The target is a 4Fe-4S dicluster domain-containing protein from Paracoccus.

Target sequence: MALVIQSQCIDVKDGICTASCPVDCIYEGERMFYIHPTECIECGMCESICPVDAIRYEDELDAANAVFARINREVFLNDAGILDEPGGWSRAMTPRRDHPDLPVPARPPVQANQRRR

Starting antibody Fv, numbered sequentially along each chain: VH: QVQLVQSGAEVKKPGASVKVSCKASGYTFTYYLIHWVRQAPGQGLEWMGTINPATGKTNYAQKFQGRVSMTRDTSTSTVYMELSSLRYEDTAVYYCARNLDFDYDSYSSKNPGALAYWGQGTLVTVSS VL: QSVLTQPASVSGSPGQSITISCTGTSSNVRLRNFVSWYQQHPGKAPKLMIYEATKRPSGVSSRFSGSKSGNTASLTISGLQAEDEADYYCFSNGGRGYWVFGGGTKLTVL

Computed backbone of the complex, before any changes:
């Protein structure tokens, strides 16, 4: 089981969750962060510390939010449909392309949050 | 300087409730979890739970589920721990603690359970 | 139920090295880099000595070192001094936002 980042992160990207992840399984995208489904060890710290309460345990998602379990997983699929295992996120990495099912923004997308605080 | 200053000692009867305060200063209050830890006389440290001051979200040790309530007041930078239905075995020193500062420049995260800053402790005595 | 097991007591003479063990499971020791160690003198709040299994915070003597192997984390104190006589606790994540202390180890300096 893994934790899942949901819609509250979209266009917010606070990023404190990345500083708390002991296995670096939270990857930056263009409009949100994504949790890798098999690298996560379910420590729960990201869920505890998120300032916008965007993170849930996969087995505690309601039906309306089940789509985000798929979204968090599918951004890590390669062209052959096989789950990439990047081996941990670092701030030096280029943000991943967002999942196509994220809602259309109310205005043009802006730069992701600053790498530093 | 990071400081956590707790309310004074309390004496309570079995069945009552106690509410301990922990006032934080010297840092951005909403950026760090507050842990609550207790220690009965002659015993070890016991983790009770955490509160996120930004959201009010809590995680409680199963032993205290249903009896503990952690809250915060962001206007005064204060967290509270309330323990209800007190028993003699709840006699303990109660501590609040905050983790070590995060380092966003590291490729590996800081341990959020690295409790670097501690309040002075609040003795709660349960006696008839 | 997550448990961190420590010996109840250890002892050593001034100048010796001693090691305190903290044994858990894969979910709280082997797979995680966030075991921390605390020193507590009587009547005082705990003091963080080691974090992330091996790192020392600023102001902690290099006589204190941490290590981890398999399901066991260890705190080693070299060059024992009288002021090292205290209780020592390990602390780690128990999963799903829960944390757990070890039972504690009393260090006596003879």
């Amino acid at each position: 089981m893994a934790l899942v980042i949901q819609s509250q992160c979209i266009d917010v990207k606070d990023g404190i969750c990345t500083a708390s992840c002991p296995v670096d399984c939270i990857y930056e995208g263009e409009r949100m962060f994504y949790i890798h489904p098999t690298e996560c060890i379910e420590c729960g710290m990201c869920e505890s510390i998120c300032p916008v309460d965007a993170i849930r345990y996969e087995d505690e998602l309601d039906a309306a939010n089940a789509v985000f379990a798929r979204i968090n997983r599918e951004v890590f699929l390669n062209d052959a449909g096989i789950l990439d295992e990047p081996g941990g996120w670092s701030r030096a990495m280029t943000p991943r392309r967002d999942h196509p099912d994220l809602p259309v923004p109310a205005r043009p997308p802006v730069q992701a949050n600053q790498r530093r605080r | 300087q990071v400081q956590l200053v707790q309310s004074g000692a309390e004496v309570k009867k079995p069945g009552a409730s106690v509410k301990v305060s922990c006032k934080a200063s010297g840092y951005t209050f909403t950026y760090y979890l507050i842990h609550w830890v207790r220690q009965a006389p002659g015993q070890g440290l016991e983790w009770m739970g955490t509160i996120n001051p930004a959201t009010g979200k809590t995680n409680y040790a199963q032993k205290f589920q249903g009896r503990v309530s952690m809250t915060r007041d962001t206007s005064t930078s204060t967290v509270y721990m309330e323990l209800s239905s007190l028993r003699y075995e709840d006699t303990a020193v109660y501590y609040c603690a905050r983790n070590l500062d995060f380092d966003y420049d590291s490729y590996s995260s800081k341990n959020p359970g690295a409790l670097a800053y501690w309040g002075q402790g609040t003795l709660v005595t349960v006696s008839s | 139920q997550s448990v961190l097991t420590q010996p109840a007591s250890v002892s050593g003479s001034p100048g010796q090295s001693i090691t305190i063990s903290c044994t858990g499971t894969s979910s709280n020791v082997r797979l995680r880099n966030f075991v921390s160690w605390y020193q507590q003198h009587p009547g005082k709040a705990p003091k963080l000595m080691i974090y992330e299994a091996t790192k020392r915070p600023s102001g902690v003597s290099s006589r204190f070192s941490g290590s981890k192997s398999g399901n066991t984390a260890s705190l080693t104190i070299s060059g024992l001094q009288a002021e090292d006589e205290a209780d020592y606790y390990c602390f780690s994540n128990g999963g799903r936002g829960y944390w757990v202390f070890g039972g504690g180890t009393k260090l006596t300096v003879l």

All structures and binding changes here are computational predictions, not experimental observations.

The first mutant is heavy S109R + light R96D. Heavy S109, in CDR-H3, hydrogen-bonds to target C21 and D24, while light R96, in CDR-L3, forms salt bridges with target E42, D59 and E60. Of the two, starting baseline and mutant, the baseline is by far the better predicted binder. The mutant finds no reliable pose. Aspartate facing three carboxylates probably repels them, and the bulky heavy arginine may add crowding.

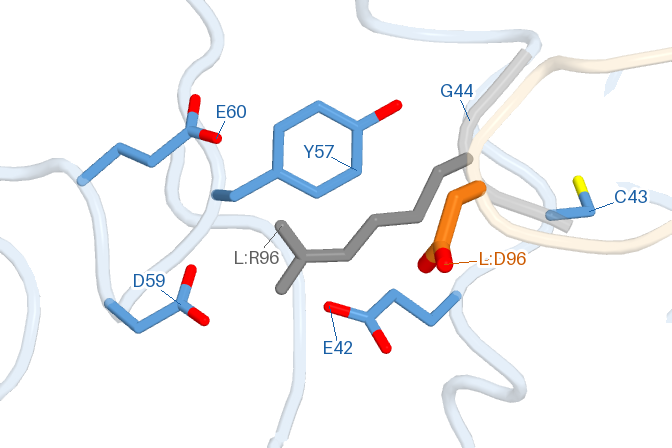
Light R96D overlaid on the baseline pose near target E42, D59 and E60, with the old side chain gray, the new one orange and target residues blue. Dashes in these pictures mark polar contacts in a single prediction; only those that persist from model to model count as bonds in the text.

Next is light N93L + R96D. Light N93, also in CDR-L3, hydrogen-bonds to the backbone of target C43, near the salt bridges of light R96. The model estimates that the pair greatly diminishes binding. Again the pose is uncertain. The shared charge reversal is the likely cause, though leucine also lacks a hydrogen-bonding side chain.

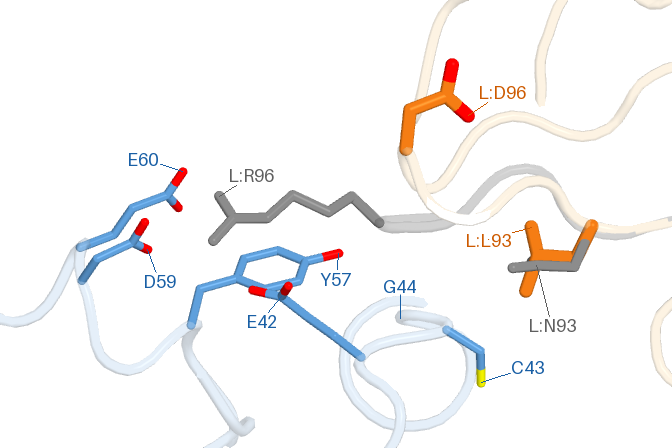
Light N93L + R96D overlaid on the baseline pose near target C43, E42, D59 and E60.

In light L31V + G95S, L31 of CDR-L1 only brushes target V23 and I41, and G95 of CDR-L3 grazes target E42 and C43. With these replacements, predicted affinity decreases. Valine makes no lasting contact, serine adds none, and light N93 loses hold of target C43. Even marginal residues may help position their neighbors.

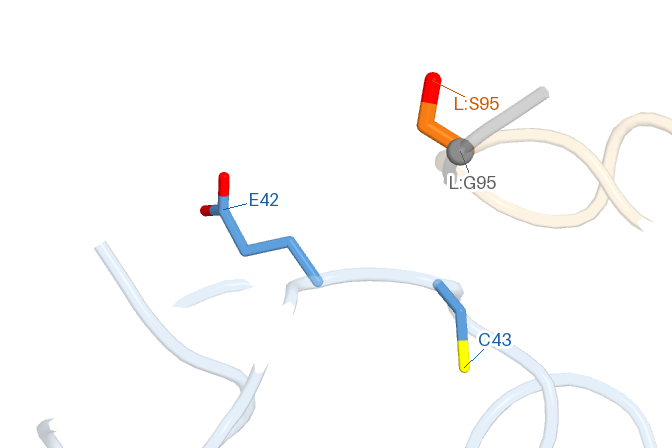
Light G95S beside target E42 and C43.

Light N93S + R96E replaces the asparagine on target C43 and the arginine among the target's carboxylates. The predicted outcome is a large loss of affinity. No dependable pose emerges. Every mutant with an acid at light 96 has fared this way, whatever the accompanying replacement, which points to charge repulsion.

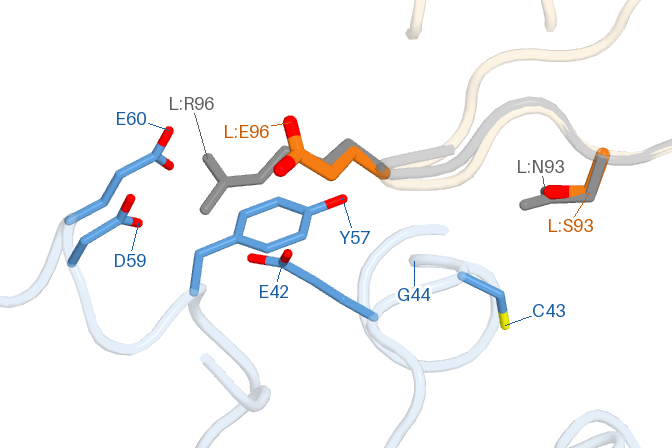
Light N93S + R96E overlaid on the baseline pose near target C43, E42, D59 and E60.

Heavy Y104R + Y107R replaces CDR-H3 tyrosines resting on target I16 and S90, respectively. This sequence is predicted to bind about as tightly as the baseline, which stays. Heavy R104 still contacts target I16 and adds a salt bridge to target D14, while heavy R107 loses steady contact. Gain and loss may cancel.

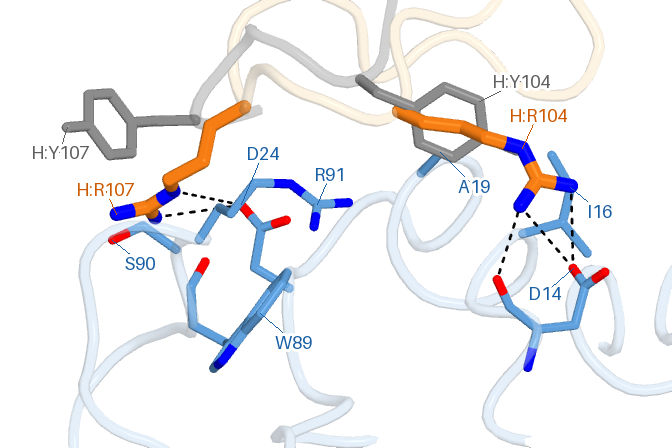
Heavy Y104R + Y107R near target D14, I16 and S90.

Heavy S109L + light G97P replaces the serine bonded to target C21 and D24, and a CDR-L3 glycine paired backbone to backbone with target C43. Between baseline and mutant, the prediction strongly favors the baseline. The mutant cannot be placed with confidence. Proline lacks a backbone NH and restricts the loop, while leucine may be too large.

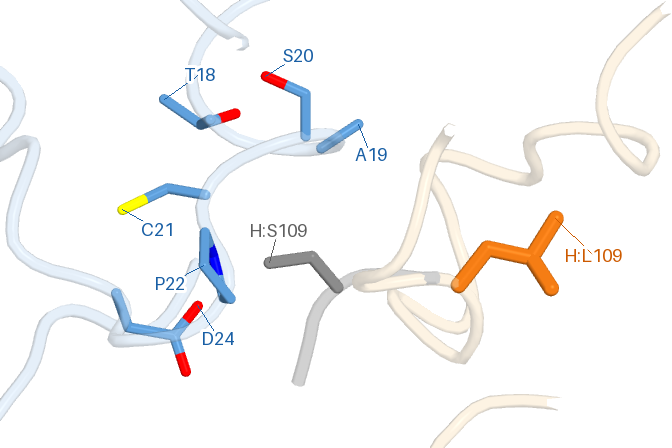
Heavy S109L overlaid on the baseline pose near target C21 and D24.

In heavy Y104D + light N93P, the tyrosine lies against target I16 and the asparagine bonds to target C43. The model estimates little change in binding, and the baseline stands. The pose shifts: the aspartate barely reaches target R117, and the proline meets target M45. Contacts gained elsewhere may offset those lost.

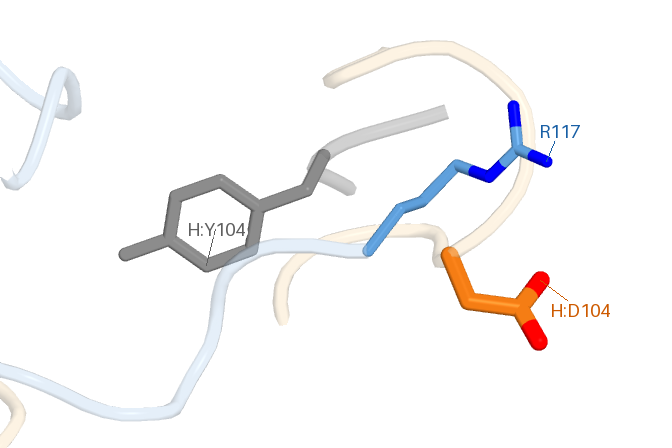
Heavy Y104D near target R117, with the old binder overlaid on the new pose.

Heavy L33S + N52I alters CDR-H1 and CDR-H2. The leucine sits against helical target residues M45, S48 and I49, and the asparagine hydrogen-bonds to the backbone of the last two. As a result of the pair, predicted affinity falls sharply. The pose is unresolved, plausibly because serine gives up nonpolar contact and isoleucine cannot make those bonds.

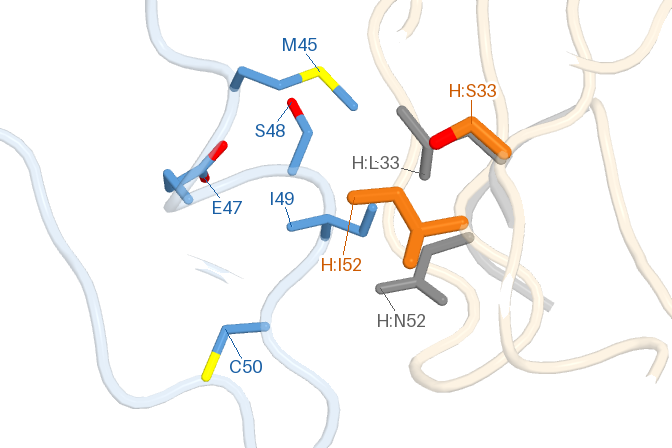
Heavy L33S + N52I overlaid on the baseline pose near target M45, S48 and I49.

Heavy S109G + light R32F changes the serine bonded to target C21 and D24, and a CDR-L1 arginine that contacts target I41 and C43. The predicted outcome is a gain of affinity, and this mutant becomes the baseline. Glycine only grazes target A19 and phenylalanine makes no steady contact, although light L31 now settles against target I41. These contacts hardly explain the gain, but the serine's hydrogen bonds appear dispensable.

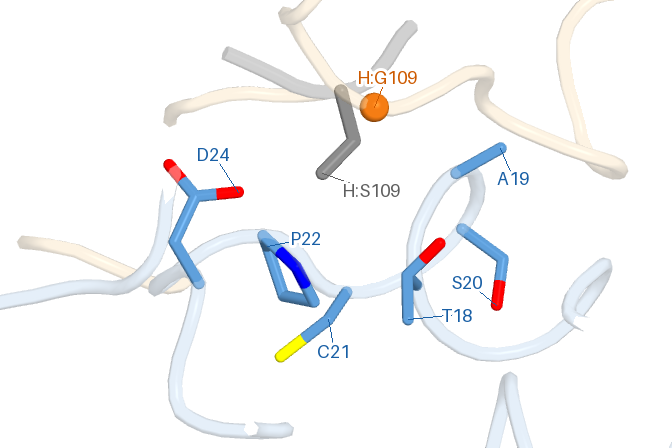
Heavy S109G near target A19, C21 and D24.

In heavy G113L + light R30K, the CDR-H3 glycine has no steady partner, and the CDR-L1 arginine leans on target V23. This sequence is predicted to bind more tightly, and both replacements are kept. Leucine reaches target P22 and M45, lysine lies against target I41, and light F34 gains contact with target V23 and I41. Fuller coverage of these nonpolar side chains probably helps.

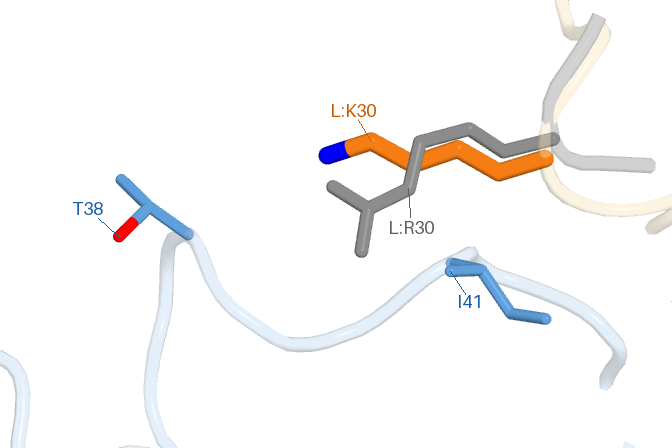
Light R30K near target T38 and I41, with the old binder overlaid on the new pose.

Heavy F102L + P112Y acts on CDR-H3, where the phenylalanine covers target I16, A19 and S20, and the proline touches target S20 and M45. Of the two designs, the baseline is the better predicted binder. Tyrosine keeps the proline's partners and adds target I49, but leucine loses steady contact. Uncovering the target helix may cost more than the tyrosine supplies.

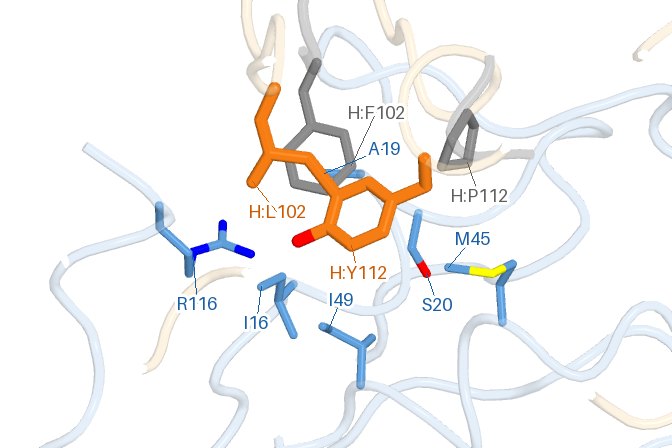
Heavy F102L + P112Y near target I16, A19, S20, M45 and I49.

In heavy N99G + Y104W, the CDR-H3 asparagine scarcely touches target M45, and the tyrosine now rests on target A19. The model estimates that the pair boosts binding, making it the new baseline. Glycine has no steady contact, while tryptophan lies against target R115 and R117. A broad aromatic ring suits arginine side chains, though glycine may also help by easing the loop.

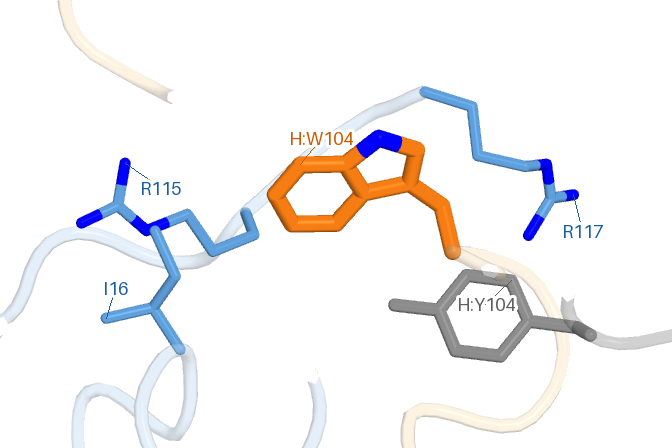
Heavy Y104W near target I16, R115 and R117, with the old binder overlaid on the new pose.

Heavy W104Y + L113G restores two starting residues, replacing the tryptophan on target R115 and R117 and the leucine on target P22 and M45. With both reversions, predicted affinity drops steeply. Tyrosine touches target I16 and R115 but misses R117, glycine makes no lasting contact, and heavy N52 loses its bond to target I49. The larger side chains seem valuable, though their shares cannot be separated.

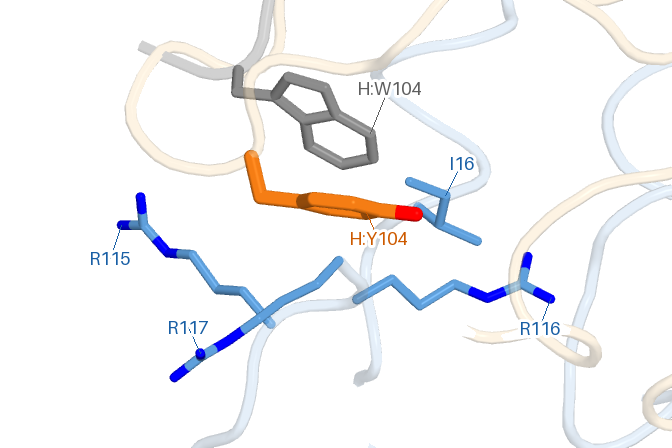
Heavy W104Y near target I16, R115 and R117.

In heavy K57M + S108Y, the CDR-H2 lysine forms salt bridges with target E47 and D53, and the CDR-H3 serine touches target W89. The predicted outcome is a large loss of affinity. Methionine only grazes target D53, and tyrosine leaves target W89 and barely meets D24. Losing the salt bridges probably outweighs any relief from repulsion by nearby target R56.

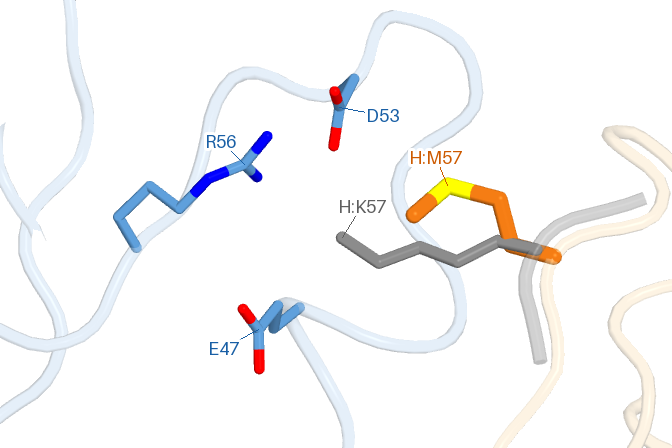
Heavy K57M near target E47, D53 and R56.

Heavy L33Y + light L31Y replaces leucines lying against target M45 and S48 and against target I41 and C43, respectively. This sequence is predicted to bind much more loosely. It has no trustworthy pose, perhaps because tyrosine is too bulky for one or both sites.

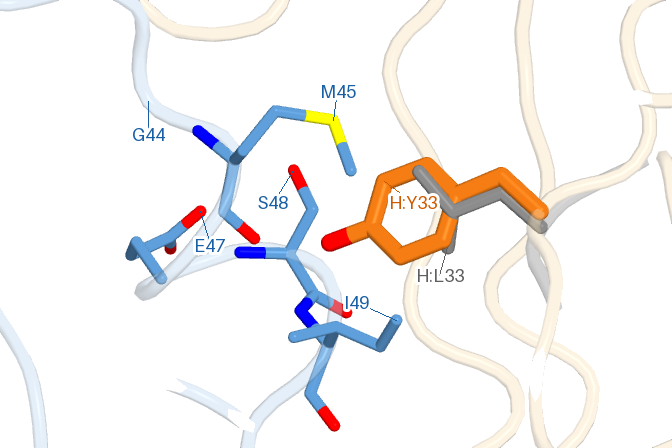
Heavy L33Y overlaid on the baseline pose near target M45, S48 and I49.

Heavy L113K + light G97S changes the leucine on target P22 and M45 and the glycine bonded to target C43. Between baseline and mutant, the prediction favors the baseline. Serine keeps the backbone bond and adds hydrogen bonds to target G44, E47 and Y57, but lysine barely touches the target, and heavy L33, F102 and W104 each lose a contact. The added polar bonds apparently cannot repay the lost packing.

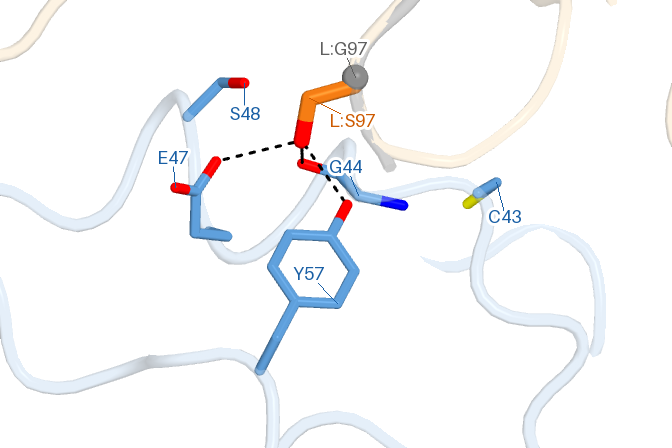
Light G97S near target C43, G44, E47 and Y57.

The best design carries heavy N99G + Y104W + S109G + G113L and light R30K + R32F. It has a confidently modelled interface and is predicted to bind far better than the start.

Final sequence: VH: QVQLVQSGAEVKKPGASVKVSCKASGYTFTYYLIHWVRQAPGQGLEWMGTINPATGKTNYAQKFQGRVSMTRDTSTSTVYMELSSLRYEDTAVYYCARGLDFDWDSYSGKNPLALAYWGQGTLVTVSS VL: QSVLTQPASVSGSPGQSITISCTGTSSNVKLFNFVSWYQQHPGKAPKLMIYEATKRPSGVSSRFSGSKSGNTASLTISGLQAEDEADYYCFSNGGRGYWVFGGGTKLTVL

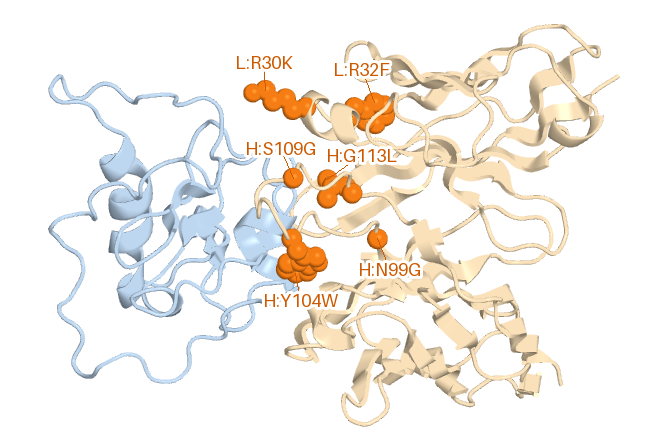
The final complex, with the target pale blue, the binder pale orange and side chains that differ from the start as orange spheres.

Because replacements came in pairs, the preferences at single positions are inferences. The predictions favor positive charge facing the target's acidic patches: arginine at light 96 for target E42, D59 and E60, and lysine at heavy 57 for target E47 and D53. They favor leucines at heavy 33 and 113 around target M45, and at light 31 against target I41 and C43. Aromatic rings suit heavy 102, over target I16, A19 and S20, and heavy 104, where tryptophan meets target R115 and R117. Heavy N52 and light G97 supply hydrogen bonds to the target backbone, and heavy 109 does best small.

The predictions disfavor acids at light 96, proline at light 97, bulk at heavy 109, tyrosine in place of the interface leucines, and trading nonpolar packing for extra polar contacts.